# Designing a minibinder for a bacterial HAD hydrolase

An arginine on a target loop is this site's landmark: in the starting model, binder aspartates pair with its charge while a tyrosine lies against it. The target is a bacterial HAD hydrolase family protein, and the binder is an 82-residue minibinder. All structures here are computed, so read every binding effect as a prediction, not a measurement.

Target sequence: MAHAAQSNGFPVDIALVVFDFDGVMTDNTVKVFADGNEYVEVNRSDGLGIDSLRKAGVPMMVLSTEQHPVVAARCAKLRLPCHQGIADKLEFLKEYLKNEGIAPEHVAYLGNDINDLACLSFVGFGVVVADAHQDVLPAADVVLTQKGGKGAVREFCDKLLAARHS

Starting binder: QLPGEMTDEDYDALYQKGFEAAKAYAEENGIDLTDEELAELIENFDDYSGDEELYAVYYQYQKAVAAENGRIIEERMNAAAQ

In silico complex, binder last:
Amino acid sequence: MAHAAQSNGFPVDIALVVFDFDGVMTDNTVKVFADGNEYVEVNRSDGLGIDSLRKAGVPMMVLSTEQHPVVAARCAKLRLPCHQGIADKLEFLKEYLKNEGIAPEHVAYLGNDINDLACLSFVGFGVVVADAHQDVLPAADVVLTQKGGKGAVREFCDKLLAARHS
Amino acid sequence: QLPGEMTDEDYDALYQKGFEAAKAYAEENGIDLTDEELAELIENFDDYSGDEELYAVYYQYQKAVAAENGRIIEERMNAAAQ
């Protein structure tokens, strides 16, 4: 049991939330312009959820393999720490938590695909979006009802906040 | 405080770096944007997402922000390891 206290299936003792970007904050599609430039869409209401968790004192960050500058630009708008271009997310996360003295049991990780599987299994609270790849579902403690880029992050933030107030 | 966490002043500086880079690009390429129009583009790019020329300007904003974010995070994570 990674968590001793939960409300509505969400733990009350999360010390850090880690978001993947593609397929979590986006719907995992890109618009490709004629010149080869790429554009992704993001969900505006996620910012309200993130702001509410920040005000409640919940530390958050984005951890992404993606190198496109959209990740840092979106994170800056959300005022979230952004670790992008990270080739091995599990190696990074293990070292990060060790250095900060954060127990993995108190970490929530939101992901959607096979490259999240190691992180989802490592943390105490693995969360996947409604349209996550079928093969990561067994590693999730919770499967959200909303899809990536379509409200999943907002749903997570609302539910975590509600659990902490219960 | 998490390593790599930024203050409001840091995020404001990121925005300014991005704004300056986008403005310089627009000027170099003959794309007429007032400061107000550029700020509107940056804030609401989703409303302009079909415009390749405006996206090229917005991309310069993104690049500058990402570069400065990486620099600040690296600097602060190195300082935290001291």

Each trial alters the current lead, meaning the best design so far, and is compared with it.

## Helix 3 and its neighbours

Trial 1. Is predicted binding stronger or weaker with Y11D, Y55M and I73L?

Result: Much weaker. In the starting binder, Y11 rests on target A76 and the landmark R79, and hydrogen-bonds to the target's L80 backbone. Binder Y55 lies against target F33, N37 and Y39 and bonds to the E38 backbone, while binder I73 meets target C82 and H83. The variant cannot be placed reliably. Losing the tyrosines is a plausible cause, but no substitution is isolated.

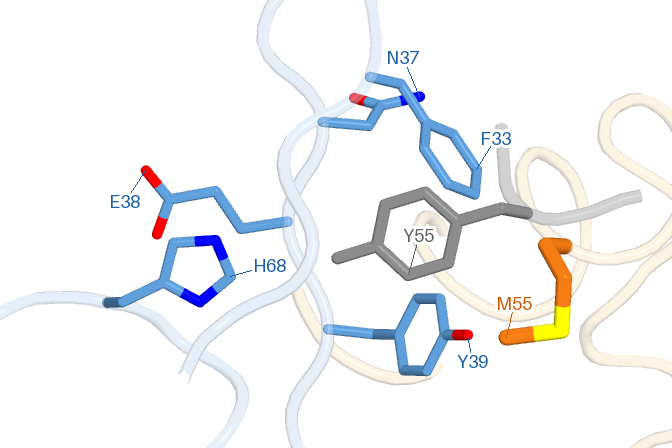
Y55M near target F33, N37, E38, Y39 and H68, with the old side chain gray, the new one orange and target residues blue. Only one of the repeated predictions is pictured each time, with dashes for its possible hydrogen bonds; the text counts only contacts that most of the models share.

Trial 2. Would a variant with A66S and M77F be expected to outcompete the current lead?

Result: No, it would plausibly lose. Binder S66 keeps alanine's contact with target P69 and adds a hydrogen bond to target Q84. Binder F77 settles against target H83 and Y96, which methionine only grazes. These added contacts do not explain the decline.

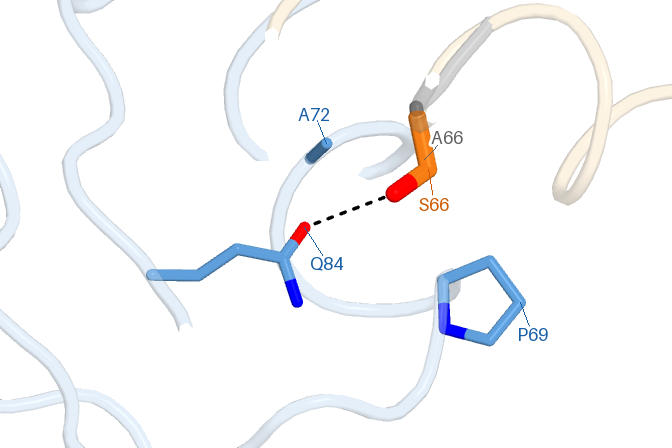
A66S beside target P69, A72 and Q84.

Trial 3. Are S49L and Y59I together favourable or unfavourable for predicted binding?

Result: Strongly unfavourable. Binder L49 still touches target Y39 but cannot make serine's hydrogen bond to target K31. Binder Y59 leans on target H68 and P69, whereas I59 finds no lasting partner, perhaps because it is shorter. Binder I73 also loses touch with target H83.

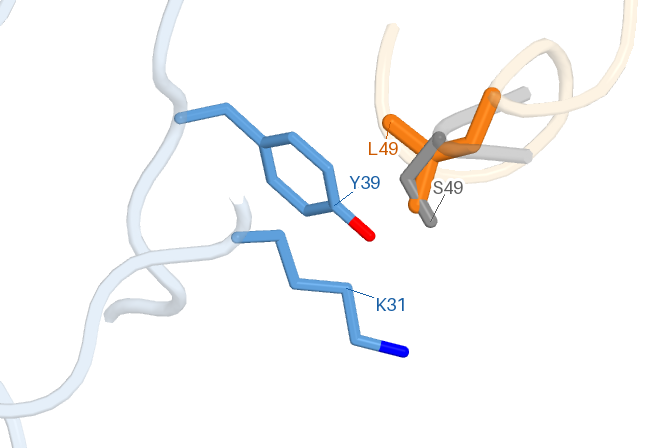
S49L with target K31 and Y39.

Trial 4. Does a variant with F45I, A66K and I73T outperform the current lead in modelled binding?

Result: No, it underperforms badly. In the current lead, F45 touches target Y39, A66 touches target P69, and I73 touches target C82 and H83. The variant has no dependable bound model, so crowding by lysine and loss of nonpolar surface are only possible explanations.

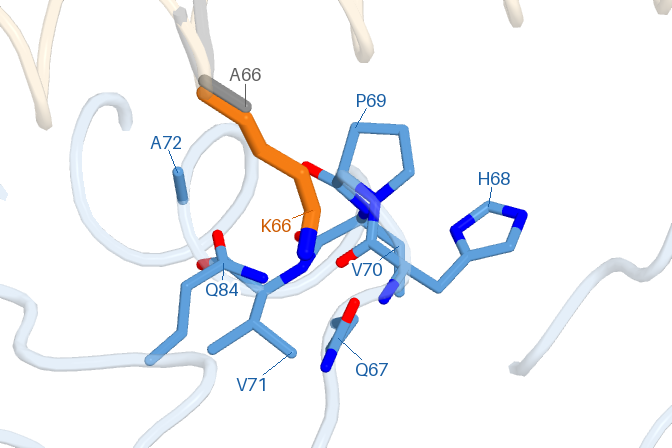
A66K, overlaid on the earlier design's pose, with target Q67, H68, P69, V70, V71, A72 and Q84.

Trial 5. Can I order Y11E, N44D and N69V together without expecting to lose binding?

Result: No, predicted binding drops sharply. The binder gives up the Y11 ring beside target R79, while its N44 only brushes target R44 to begin with. Binder N69 touches target A72 and hydrogen-bonds to the C82 backbone, a bond valine's side chain cannot make. The new contacts are unknown because the variant's placement is uncertain.

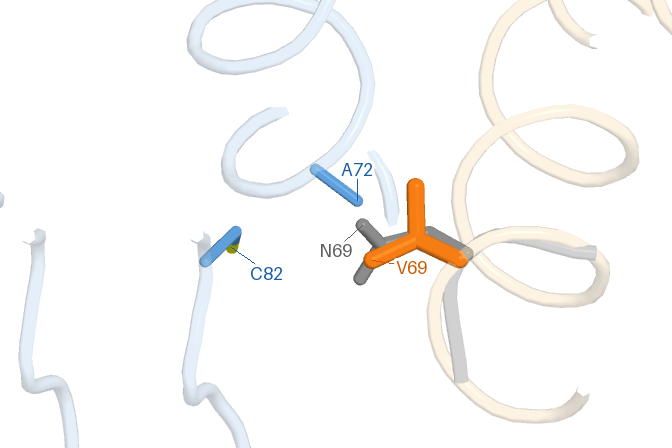
N69V, overlaid on the earlier design's pose, with target A72 and C82.

## The target helix and the surrounding arginines

Trial 6. Do P3K, D46E and Q62M make predicted binding stronger or weaker?

Result: Stronger, and this variant becomes the current lead. Binder K3 trades proline's contacts with target Y96 for hydrogen bonds to the target's N99 backbone and E100. Binder E46 swaps aspartate's hydrogen bond to target Y39 for a salt bridge with target R44, plausibly through longer reach. Binder M62 covers target P69, V70 and A73 as glutamine does, but may suit that nonpolar patch better. Any of these could supply the gain.

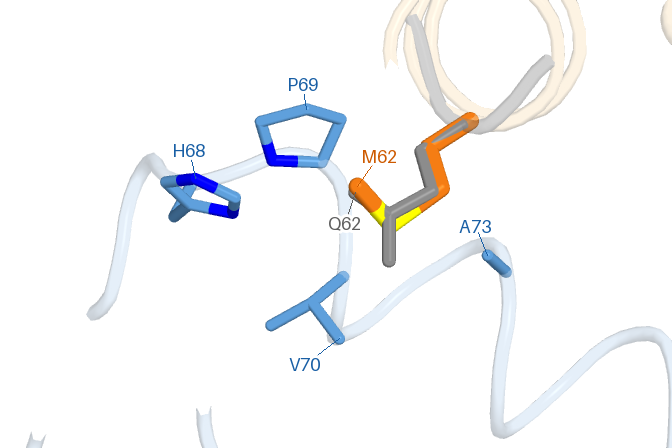
Q62M beside target H68, P69, V70 and A73.

Trial 7. Would a variant with E46R, A66I and I73L be expected to outcompete the current lead?

Result: No, it would plausibly lose by a wide margin. No trustworthy pose emerges. Arginine replaces the binder's acidic partner for target R44, which could turn attraction into repulsion. Binder I66 may also crowd target P69, and binder L73 may fit target H83 less well than isoleucine.

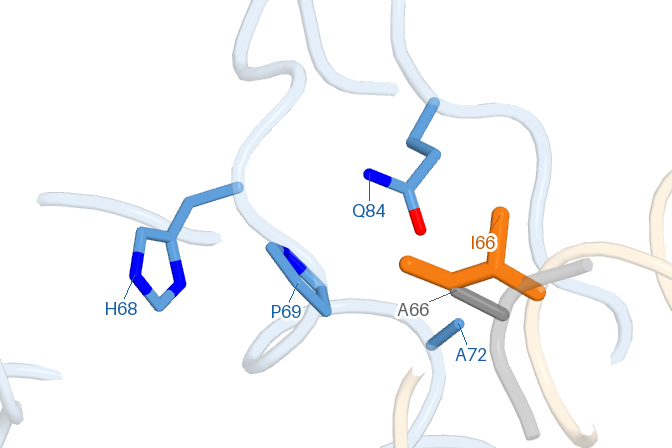
A66I with target H68, P69, A72 and Q84.

Trial 8. Are D12S and K63A favourable or unfavourable for computed binding?

Result: Neither; the pair looks neutral and is not kept. Binder S12 loses aspartate's salt bridge to target R79, and binder position 63 only skims target P69 with either side chain. The bridge may be dispensable because binder D8 also pairs with that arginine.

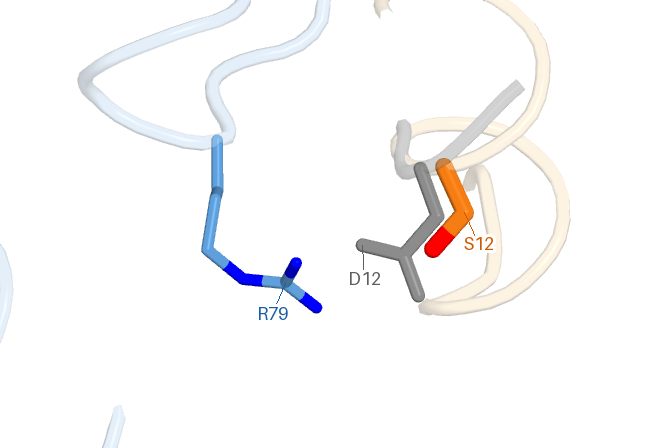
D12S next to target R79.

## The target's strands

Trial 9. Is a variant with F45I and S49A predicted to outperform the current lead?

Result: No, they perform alike, and the current lead stays. Both original binder residues touch target Y39, and neither replacement holds a lasting contact. This suggests that their packing contributes little in this design.

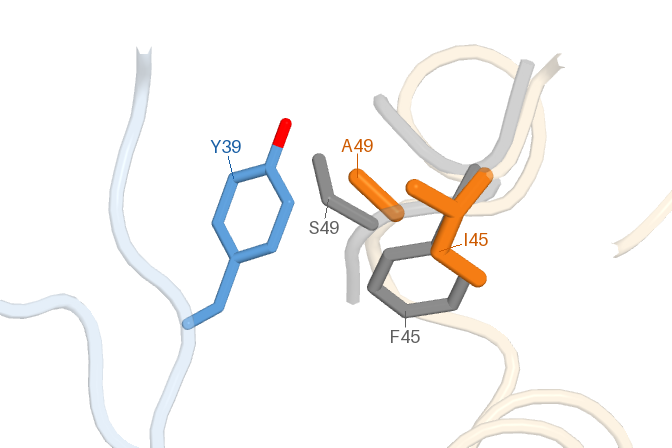
S49A and F45I around target Y39.

Trial 10. Can I order K3Y, Y55K and N69V together and expect binding to hold?

Result: No, predicted binding falls steeply. The model cannot settle on a bound arrangement. Binder K55 puts a flexible, charged chain where tyrosine lies along target N37, E38 and Y39. Binder V69 again removes the group that bonds to target C82, and binder Y3 may disturb lysine's links to target N99 and E100. Their separate costs are unknown.

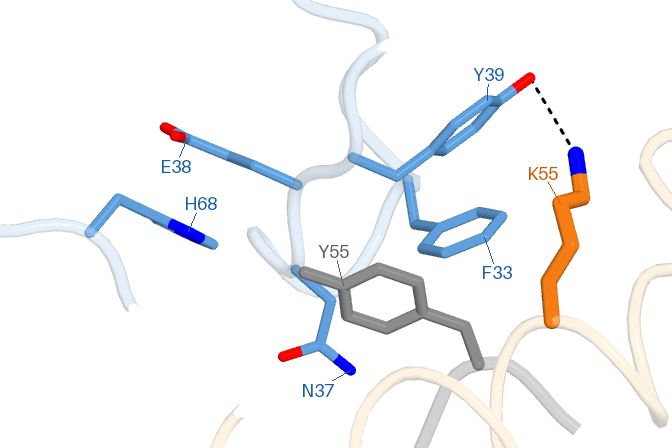
Y55K among target F33, N37, E38, Y39 and H68.

Trial 11. Is modelled binding stronger or weaker with E43R and N69S?

Result: Weaker. Binder position 43 keeps its backbone hydrogen bond to target K77, though arginine brings a like charge to that lysine's neighbourhood. Binder S69 scarcely reaches target C82, losing asparagine's bond there and its contact with target A72, so serine may be too short. Binder I73 also parts from target H83.

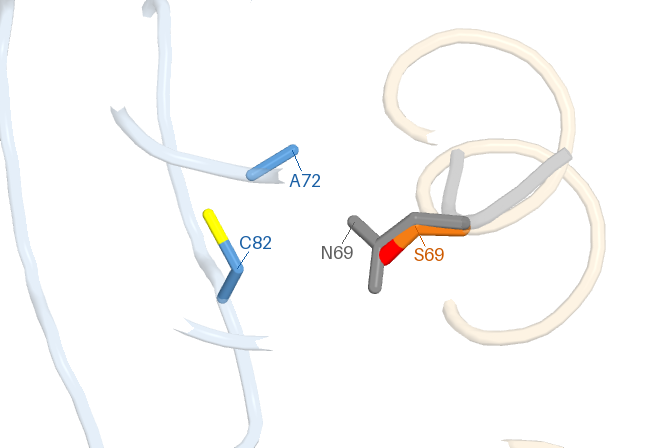
N69S with target A72 and C82.

## The binder's N-terminal region

Trial 12. Would a variant with E5A and M6P be expected to outcompete the current lead?

Result: Yes, plausibly it would, and it becomes the current lead. Neither original residue engages the target steadily. Now binder P6 rests on target P81, binder A5 grazes it, and the backbone of binder G4 bonds to target E100. Proline may stiffen the loop in a useful shape, although alanine could share the credit.

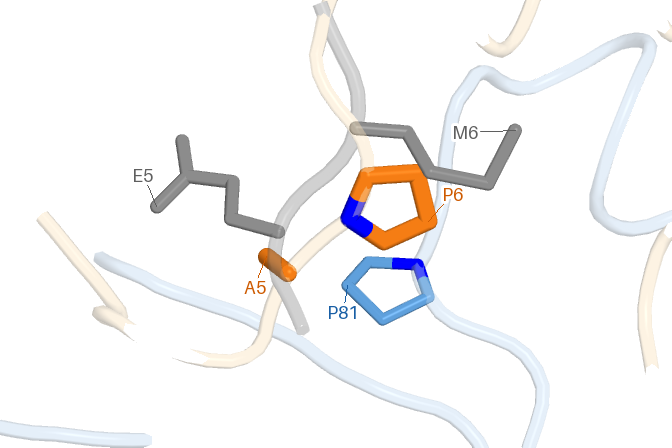
M6P and E5A beside target P81.

Trial 13. Are P6M, D8Y and Y55M favourable or unfavourable for predicted binding?

Result: Very unfavourable. Binder M6 loses proline's contact with target P81, and binder G4 loses its bond to target E100. Binder Y8 touches target R79 without aspartate's salt bridge or backbone hydrogen bond. Binder M55 retains target F33 and Y39 but gives up N37 and the E38 backbone bond. Nonpolar contact may be a poor replacement for these polar links.

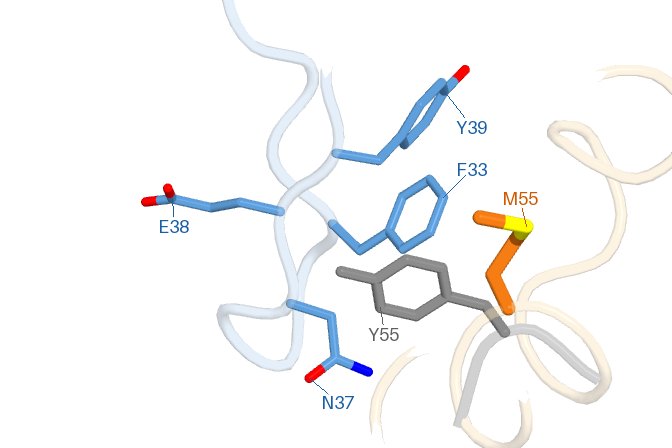
Y55M with target F33, N37, E38 and Y39.

Trial 14. Does a variant with D8T and A66Y outperform the current lead in computed binding?

Result: No, it falls far short. With no reliable pose, the reasons are inferred: binder T8 lacks the charge to pair with target R79, and binder Y66 may be too bulky for alanine's place against target P69.

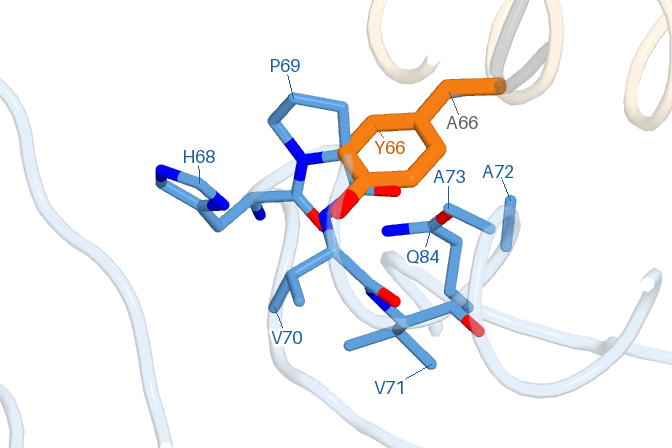
A66Y, overlaid on the earlier design's pose, with target H68, P69, V70, V71, A72, A73 and Q84.

Trial 15. Can I order K3N and G4K without expecting to lose binding?

Result: No, binding is predicted to drop. Both binder positions keep their backbone bonds to target E100, but N3 lacks lysine's packing there and its bond to the target's N99 backbone. Replacing glycine may also strain the loop. A salt bridge gained between binder E43 and target K77 apparently does not compensate.

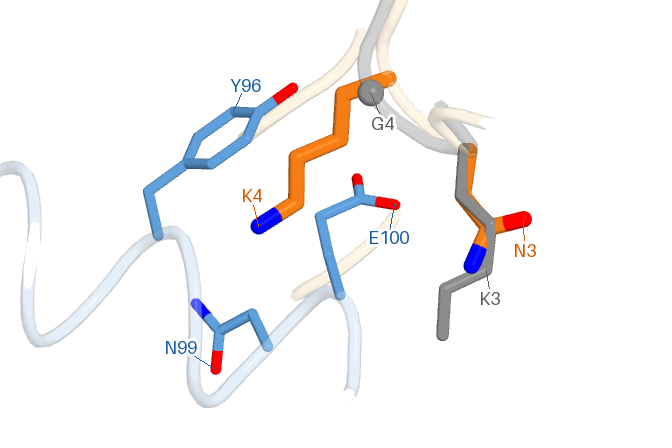
G4K and K3N near target Y96, N99 and E100.

## The whole interface

The best design comes from trial 12 and carries P3K, E5A, M6P, D46E and Q62M. Its predicted binding is far better than the starting binder's.

Final binder: QLKGAPTDEDYDALYQKGFEAAKAYAEENGIDLTDEELAELIENFEDYSGDEELYAVYYQYMKAVAAENGRIIEERMNAAAQ

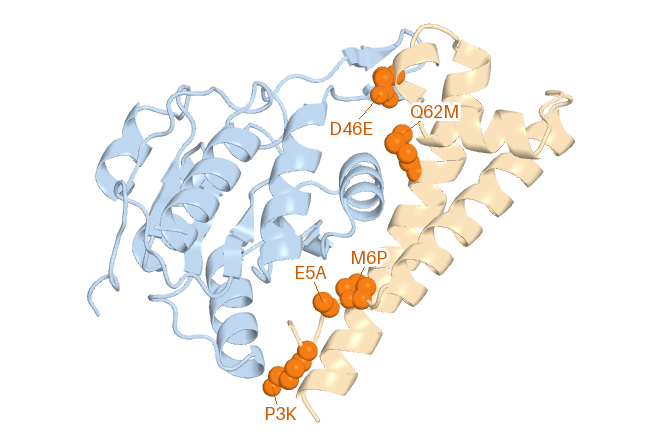
The final complex, with the target pale blue, the binder pale orange and side chains that differ from the start as orange spheres.

Every trial combines substitutions, so preferences at single positions remain inferences. The predictions favour an aspartate at binder position 8 and a tyrosine at 11 around target R79. They also favour side chains that both pack and bond to the target's backbone, as binder Y55 does at target E38 and binder N69 at target C82.

The improved designs pair binder E46 with target R44, lay nonpolar binder M62 on the target helix, and use the binder's K3, G4 and P6 to follow target N99, E100 and P81. Binder Y59 and I73 are worth keeping, whereas D12, F45, S49 and K63 tolerate the replacements in trials 8 and 9.

The predictions argue against enlarging binder A66 beside target P69, placing positive charge opposite target R44, or giving up the binder's interface tyrosines and the bonding reach of its N69.